# Nanobody edits against a bacterial UPF0033 domain-containing protein

Target sequence, possibly a single domain of the protein: MSEATVKEVLDITGDTCPITFVKTKIKLEQLEPGEVLEVILRGGEPLQNVPRSVKSEGHQVLKLEQLGDGRYKLLIRRGAD

Starting nanobody (VHH) sequence: EVQLVESGGGVVQPGGSLRLSCAASGFTHDAVLSYWYRQAAGIERELIASIDTLGETYYVDSVKGRFTISRDNSENTMYLQMNSLRAEDTGLYYCAKLLFIYDPEYGDYDVYDYWGQGTLVTVSS

Co-folded model of the target and the binder:
């Protein structure tokens, strides 16, 4: 889909796995179903682990955007219970 | 059926060059990110270089200016040109691809990551 309204932004560029996923999971759990979290993360292991992990938790991966400086934006919609 | 196969590793003296290849087969979609990791003995794998769908590249500081990632989409092959090799570049080099495949039936992306088996690079003085 095109653009989604972002409820909250989480920056985990300073974190390492598994903290990157843990922070993302906690933040998503604090949102209502259907709300969108924007996650800013670095390439490498976080970019491989976070999208897969949030999908396995029942959330939706909506978009990945490159920022051009080693950072990425990942849009995640909070799934239903 | 989907495979990544690295080749081009070998033994080289410090200051030498090697070109690694990562041949992809069975892929029907482009990766959102393609990259190289390396693993020295006793150390966790580290990302060393990546290239995205727009051709933008990243390198960790230890390889900047010495390594170049590139790809040939018509051959489904990614490369790592390694110049000015040093002893600390010794290790097992892996290629990997991260795919986001849109599923219009469910309205979101399926996420896949694929890894090769690795190719050994030894830089010996």
């Amino acid at each position: 889909m095109s653009e989604a309204t972002v409820k909250e932004v989480l920056d985990i560029t300073g974190d390492t796995c598994p903290i990157t996923f843990v922070k993302t999971k906690i933040k998503l759990e604090q949102l209502e179903p259907g709300e969108v979290l924007e996650v800013i993360l670095r390439g490498g292991e976080p970019l491989q682990n976070v999208p897969r992990s949030v999908k396995s938790e029942g959330h939706q991966v909506l978009k990945l955007e490159q920022l051009g400086d080693g950072r990425y934006k990942l849009l995640i919609r909070r799934g239903a219970d | 059926e989907v495979q990544l196969v690295e080749s081009g590793g070998g033994v080289v003296q410090p200051g030498g060059s090697l070109r690694l290849s990562c041949a992809a087969s069975g892929f029907t979609h482009d990766a959102v990110l393609s990259y190289w990791y390396r693993q020295a003995a006793g150390i966790e794998r580290e990302l060393i270089a990546s290239i995205d769908t727009l051709g933008e590249t990243y390198y960790v500081d230890s390889v900047k200016g010495r390594f170049t990632i590139s790809r040939d989409n018509s051959e489904n092959t990614m490369y790592l040109q390694m110049n000015s090799l040093r002893a600390e570049d010794t290790g097992l080099y892996y290629c990997a691809k991260l795919l986001f495949i849109y599923d219009p039936e469910y309205g979101d992306y399926d996420v896949y990551d694929y890894w090769g088996q690795g190719t050994l690079v030894t830089v010996s003085s």

The site on the target includes a loop at Gly43 to Glu45, a helical face from Leu47 to Lys55, strand residues from Gln60 to Gln66, and a loop at Gly68 to Gly70 that leads to Tyr72 and Leu74. Numbering is sequential along each chain and follows no antibody scheme.

In the starting binder, CDR3 sets Phe100 against target Pro51, Val61, Leu64 and Leu74. Binder Asp108 and Asp110 form salt bridges with target Lys55, as binder Asp113 does with target Arg52. CDR1 and the framework hydrogen-bond to target Gln48, while CDR2 reaches target Gln66 and the following loop.

All structures and binding effects here are computed, and experiments would be needed to confirm them. Each candidate is made from, and compared with, the incumbent, the best design up to that point.

1. V32I/Y58K is expected to reduce affinity, and the starting design stays. Binder Ile32 touches target Leu64 as the valine did. Binder Tyr58 lay against target Asp69 and Gly70, whereas Lys58 gives up those contacts and brings a positive charge near target Arg42. Lost packing and repulsion are plausible causes, although the edits are not tested separately.

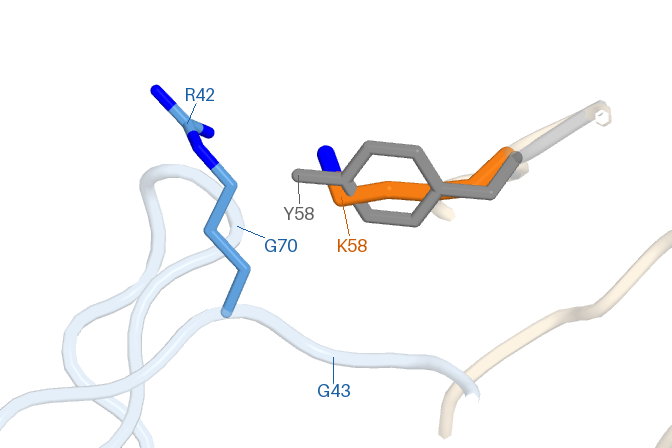
Y58K near target Arg42, Gly43 and Gly70, with the old binder laid onto the new pose, the old side chain gray, the new one orange and target residues blue. Dashes in these pictures mark polar contacts in a single prediction; only those that persist from model to model count as bonds in the text.

2. With S50L/F100Y, predicted binding is far weaker, and the pair is dropped. Binder Ser50 only grazed target Tyr72, while binder Phe100 occupied the hydrophobic patch around target Val61. The new complex cannot be modelled reliably. A hydroxyl may be costly among those nonpolar side chains, or the larger leucine may crowd the interface.

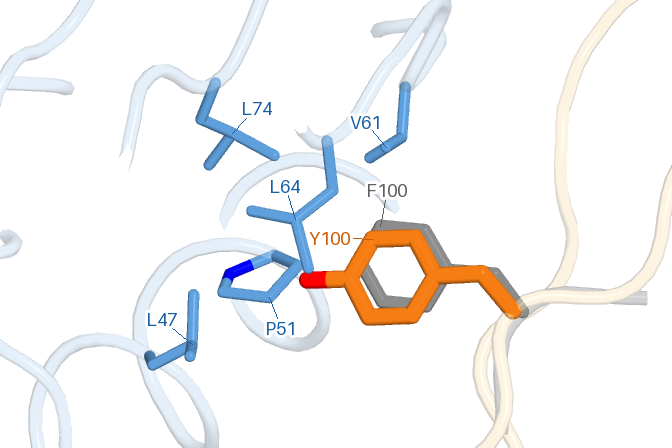
F100Y with target Leu47, Pro51, Val61, Leu64 and Leu74.

3. Y109V leaves predicted binding about the same and is not adopted. Binder Val109 keeps the tyrosine's backbone hydrogen bonds to target Lys55 and Val61 but no longer reaches target Leu62. The binder shifts, gaining CDR2 contacts and losing some CDR3 packing. Main-chain bonds need no aromatic ring, which may explain the tolerance.

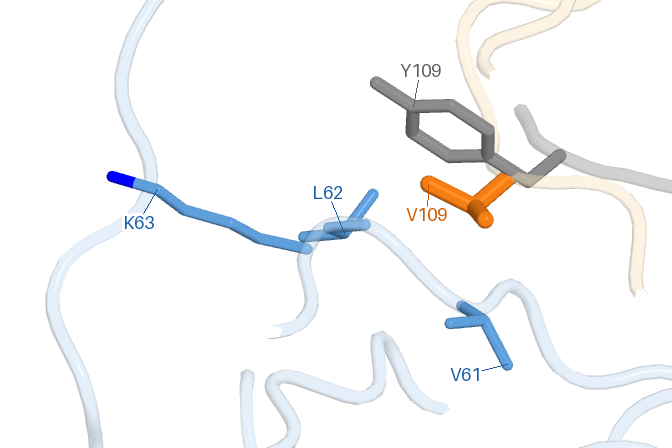
Y109V beside target Val61, Leu62 and Lys63.

4. Y35N/D108Y comes out level in the prediction, so the incumbent stands. In a shifted pose, binder Asn35 still hydrogen-bonds to target Gln48, without the ring's packing. Binder Tyr108 remains against target Gln60 but cannot form the salt bridge to target Lys55. That bridge seems dispensable, perhaps because binder Asp110 pairs with the same lysine.

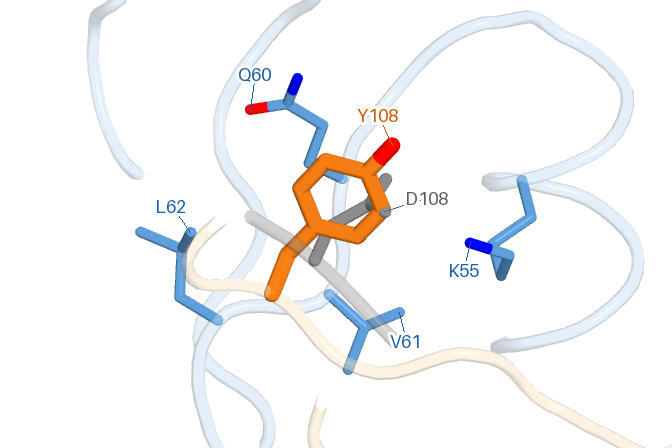
D108Y with target Lys55, Gln60, Val61 and Leu62.

5. Y102F makes no appreciable difference to expected affinity and is not kept. Neither ring at binder position 102 has a lasting contact with the target, so removing the hydroxyl presumably takes little from the interface.

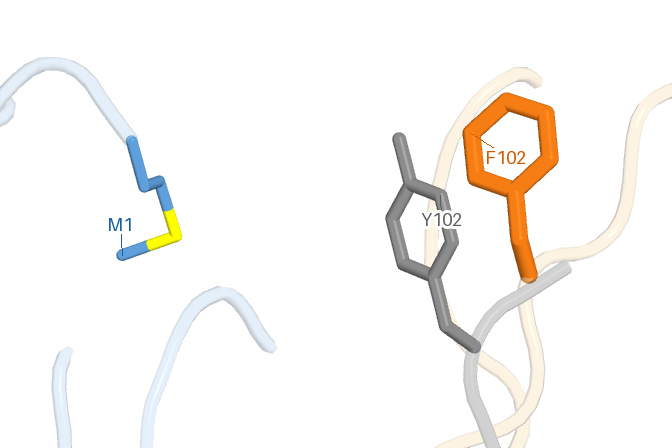
Y102F with target Met1.

6. Y35H/F100V comes out far behind in the prediction and is discarded. Binder Tyr35 hydrogen-bonded to target Gln48, and binder Phe100 covered the hydrophobic patch; the edited binder has no dependable placement from which to read contacts. Valine may be too short to fill the patch. Together with candidate 2, this casts suspicion on replacing Phe100, though each candidate carries another edit.

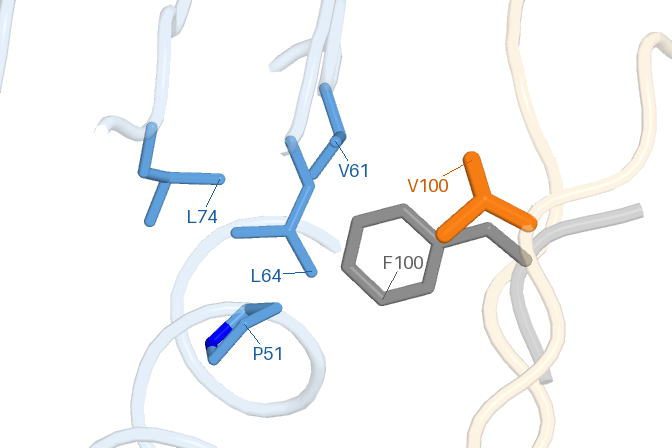
F100V among target Pro51, Val61, Leu64 and Leu74.

7. Y109H is expected to reduce affinity sharply, leaving the incumbent in place. Binder Tyr109 bonded through its backbone and rested on target Val61 and Leu62, but with histidine the prediction settles on no trustworthy arrangement. Since valine is tolerated here, the likely difficulty is the polarity of histidine beside a nonpolar stretch of strand.

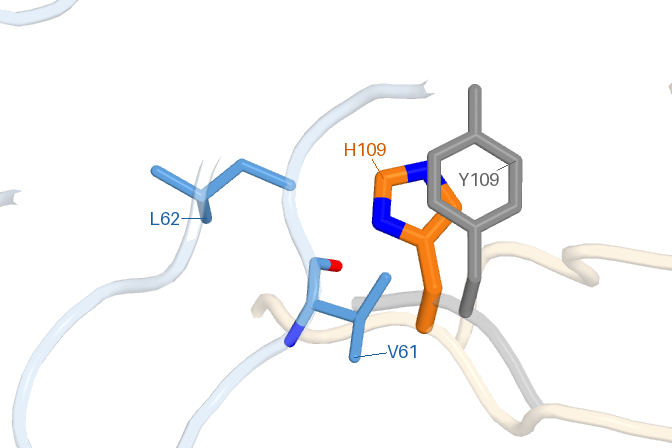
Y109H beside target Val61 and Leu62.

8. Predicted binding is essentially unchanged by L54S, which is not carried forward. Leucine and serine at binder position 54 both just brush target Gln66. As the pose adjusts, binder Asp52 gains a hydrogen bond to target Tyr72 and binder Trp115 leaves target Gln48, changes that may offset each other.

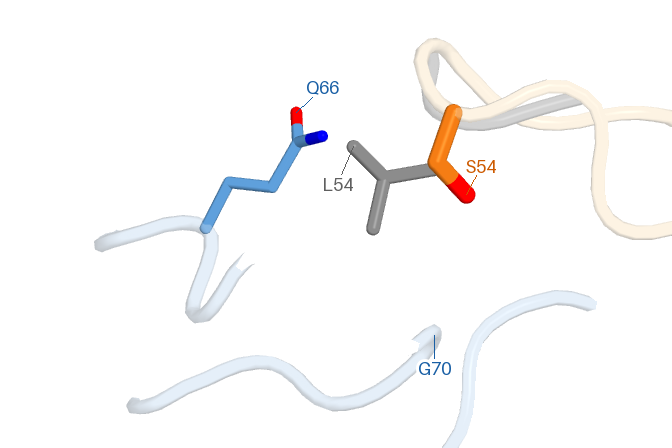
L54S near target Gln66 and Gly70, with the old binder laid onto the new pose.

9. E56N/V111I is expected to enhance affinity and becomes the incumbent. Binder Glu56 hardly reached target Gly68, whereas Asn56 lies against target Gly70. Binder Ile111 retains the valine's contacts with target Pro51, Arg52 and Val61 and extends to target Lys55. The gain could come from fuller packing against the helix, from removing a negative charge near target Asp69, or from both.

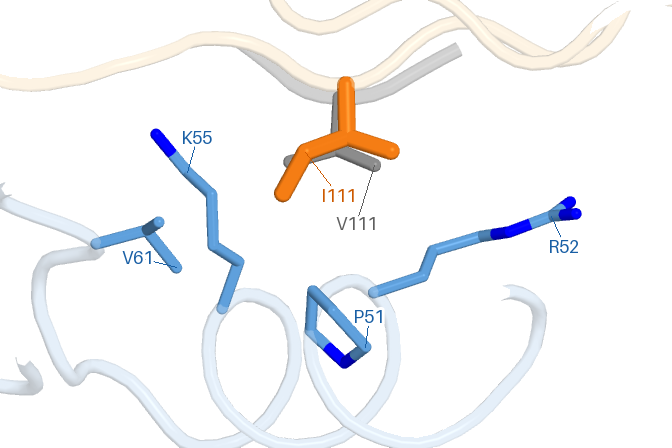
V111I with target Pro51, Arg52, Lys55 and Val61.

10. G55D/L99V comes out ahead in the prediction, and both edits are carried forward. Neither binder position contacts the target consistently, before or after. Elsewhere, binder Tyr37 gains packing against target Gln48, and binder Asn56 against target Asp69. An indirect effect on loop shape is possible, but the contacts do not establish a cause.

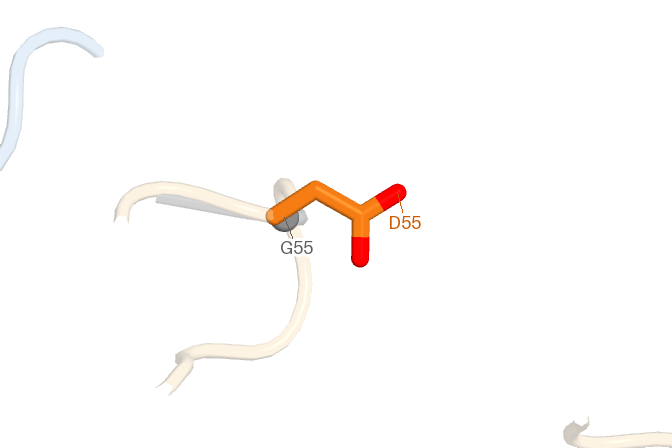
G55D, with no target residue close enough to be drawn.

11. For T53S/N56E, predicted binding is weaker, and candidate 10 remains the incumbent. Binder Ser53 preserves the threonine's hydrogen bond to target Gln66. Binder Glu56 still meets target Gly70 but loses the asparagine's contact with target Asp69. An acid may be unwelcome beside this acidic loop, though a cost from the lost threonine methyl cannot be excluded.

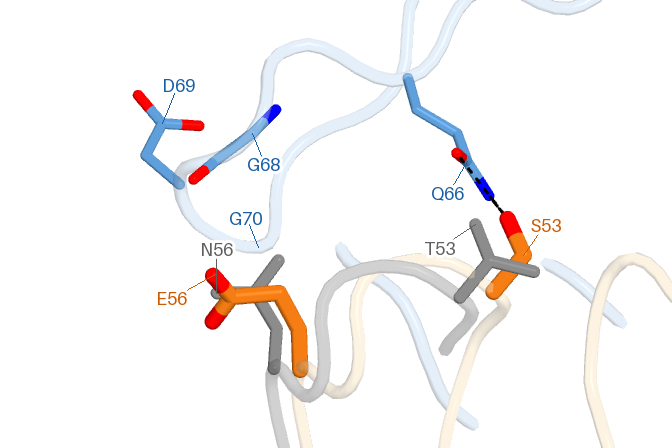
T53S/N56E with target Gln66, Gly68, Asp69 and Gly70.

12. H29Y comes out behind in the prediction and is set aside. Neither histidine nor tyrosine at binder position 29 stays in touch with the target. Binder Asn56 loses its contact with target Asp69, but there is no direct explanation at the edited position.

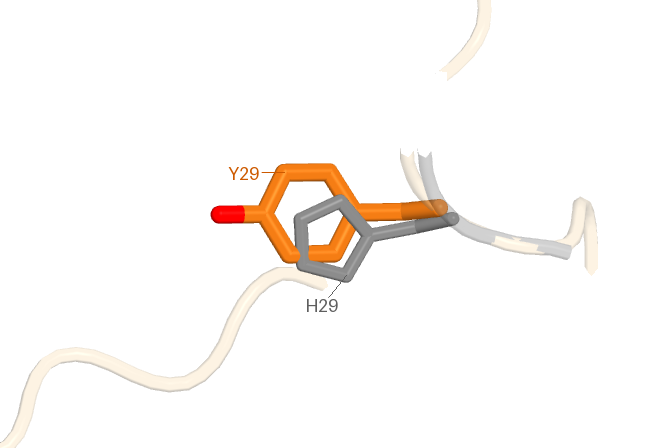
H29Y, with no target residue near enough to show.

13. Expected affinity holds about steady with D103N, and the incumbent is retained. Binder residue 103 has no persistent target partner as either acid or amide, so its charge appears to matter little.

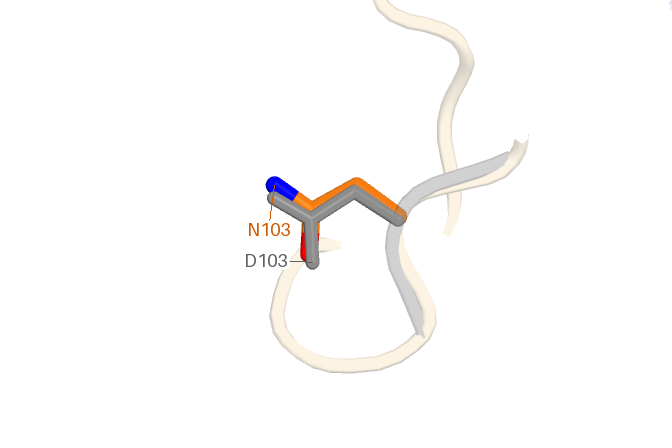
D103N, with no target residue within drawing range.

14. With L33M, predicted binding is stronger, making this the new incumbent. Binder Leu33 touched target Gly44 and Leu47; Met33 keeps those contacts and also reaches target Gly43 and Tyr72. Binder Tyr35 gains a hydrogen bond to the backbone of target Gly44, and binder Asp52 bonds to target Gln66. The longer, unbranched side chain probably fits better over the target's glycines, which leave room for a close approach.

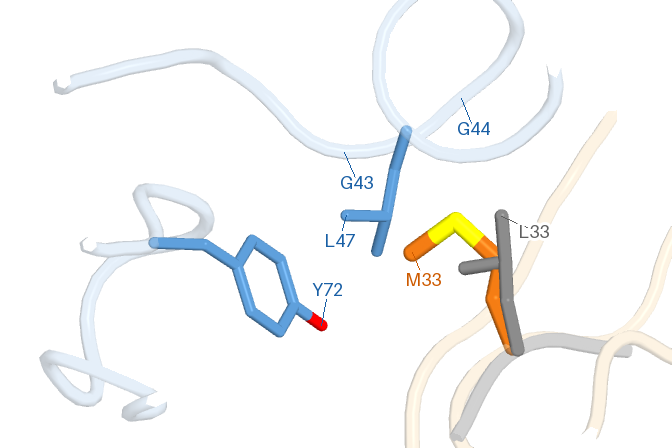
L33M with target Gly43, Gly44, Leu47 and Tyr72.

15. M33L/N56D is expected to reduce affinity greatly and is rejected. Binder Leu33 falls short of target Tyr72, binder Asp56 touches target Gly68 in place of Gly70, and binder Asp52 loses its hydrogen bond to target Gln66. Undoing the methionine probably accounts for part of the loss, and another acid near target Asp69 may add to it.

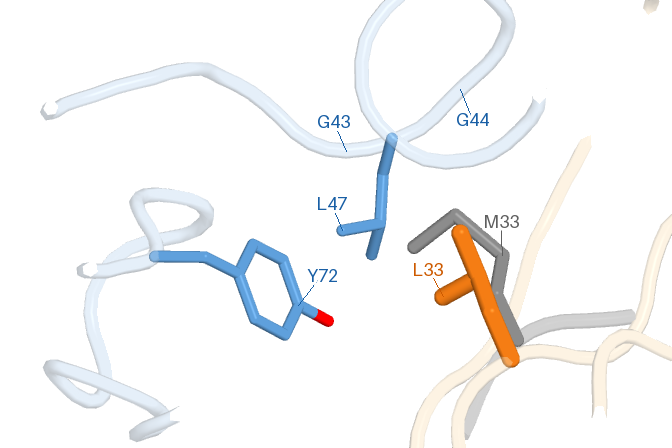
M33L with target Gly43, Gly44, Leu47 and Tyr72.

16. V32I/D108W roughly ties with the incumbent in the prediction and is not taken up. Binder Ile32 adds target Leu47 and Tyr72 to the existing contact with target Leu64. Binder Trp108 stays on target Gln60 but forfeits the salt bridge to target Lys55, and binder Tyr106 loses a backbone hydrogen bond to target Gln60. Gains and losses may cancel, or both edits may matter little.

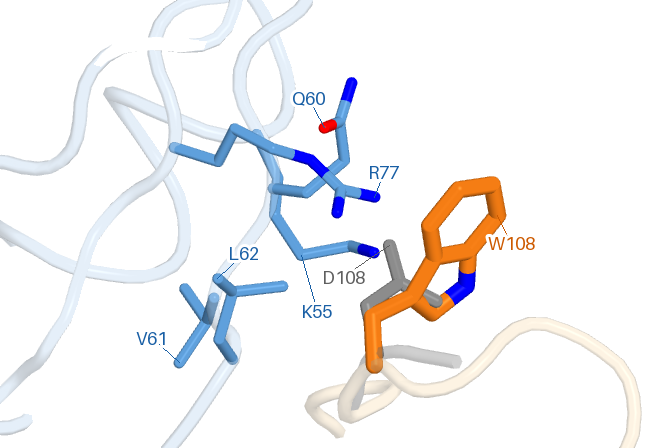
D108W with target Lys55, Gln60, Val61, Leu62 and Arg77.

17. L54H/D113Y falls behind in the prediction and is not kept. Binder His54 keeps the leucine's contacts with target Gln66 and Gly68 and adds a hydrogen bond to the former. Binder Tyr113 trades the salt bridge with target Arg52 for packing against target Gln48 and a bond to its backbone. The missing charge pair is a plausible cause, but the edits are not separated, and binder Asp52 also loses its bond to target Gln66.

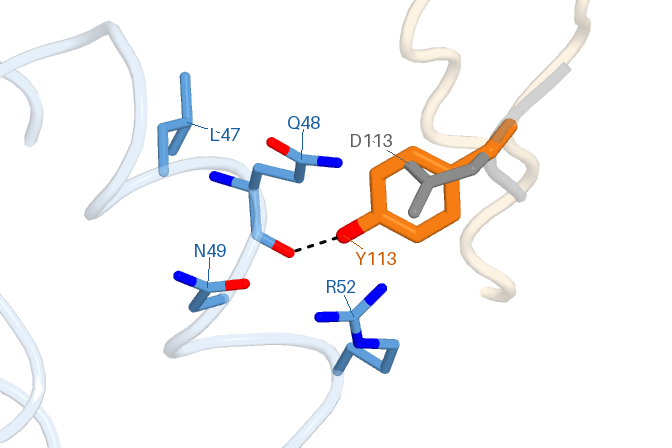
D113Y with target Leu47, Gln48, Asn49 and Arg52.

The best design overall is candidate 14, which carries L33M/G55D/E56N/L99V/V111I. Its predicted binding is far stronger than that of the starting nanobody, and its interface is modelled with confidence.

Final sequence: EVQLVESGGGVVQPGGSLRLSCAASGFTHDAVMSYWYRQAAGIERELIASIDTLDNTYYVDSVKGRFTISRDNSENTMYLQMNSLRAEDTGLYYCAKLVFIYDPEYGDYDIYDYWGQGTLVTVSS

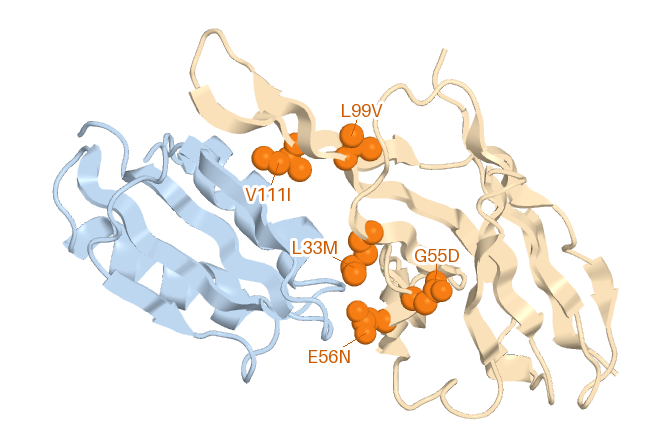
The whole final complex, with the target pale blue, the binder pale orange and side chains that differ from the start as orange spheres.

Against this target, the predictions favor a nonpolar centre with polar and charged partners around it. Binder Met33, spanning target Gly43, Gly44, Leu47 and Tyr72, is preferred to leucine and is the only gain traced to a single edit. The favored design keeps binder Phe100 on target Pro51, Val61 and Leu64, with binder Ile111 alongside, although the evidence for both comes from paired edits. Binder position 109 pairs its backbone with target Val61 and accepts tyrosine or valine.

Around that centre, the modelled interface uses binder Tyr35 and Tyr37 to hydrogen-bond to target Gly44 and Gln48, respectively, and binder Asp52 and Thr53 to hold target Gln66. Neutral asparagine appears preferable at binder position 56. Binder Asp110 and Asp113 supply the acids facing target Lys55 and Arg52, whereas the charge at binder position 108 seems replaceable.

The predictions argue against histidine at binder position 109 and tyrosine at 29. Less directly, they disfavor replacing binder Phe100 with tyrosine or valine, giving up binder Asp113, and placing like charges together, as with an acid at binder position 56 near target Asp69 or a lysine at binder position 58 near target Arg42.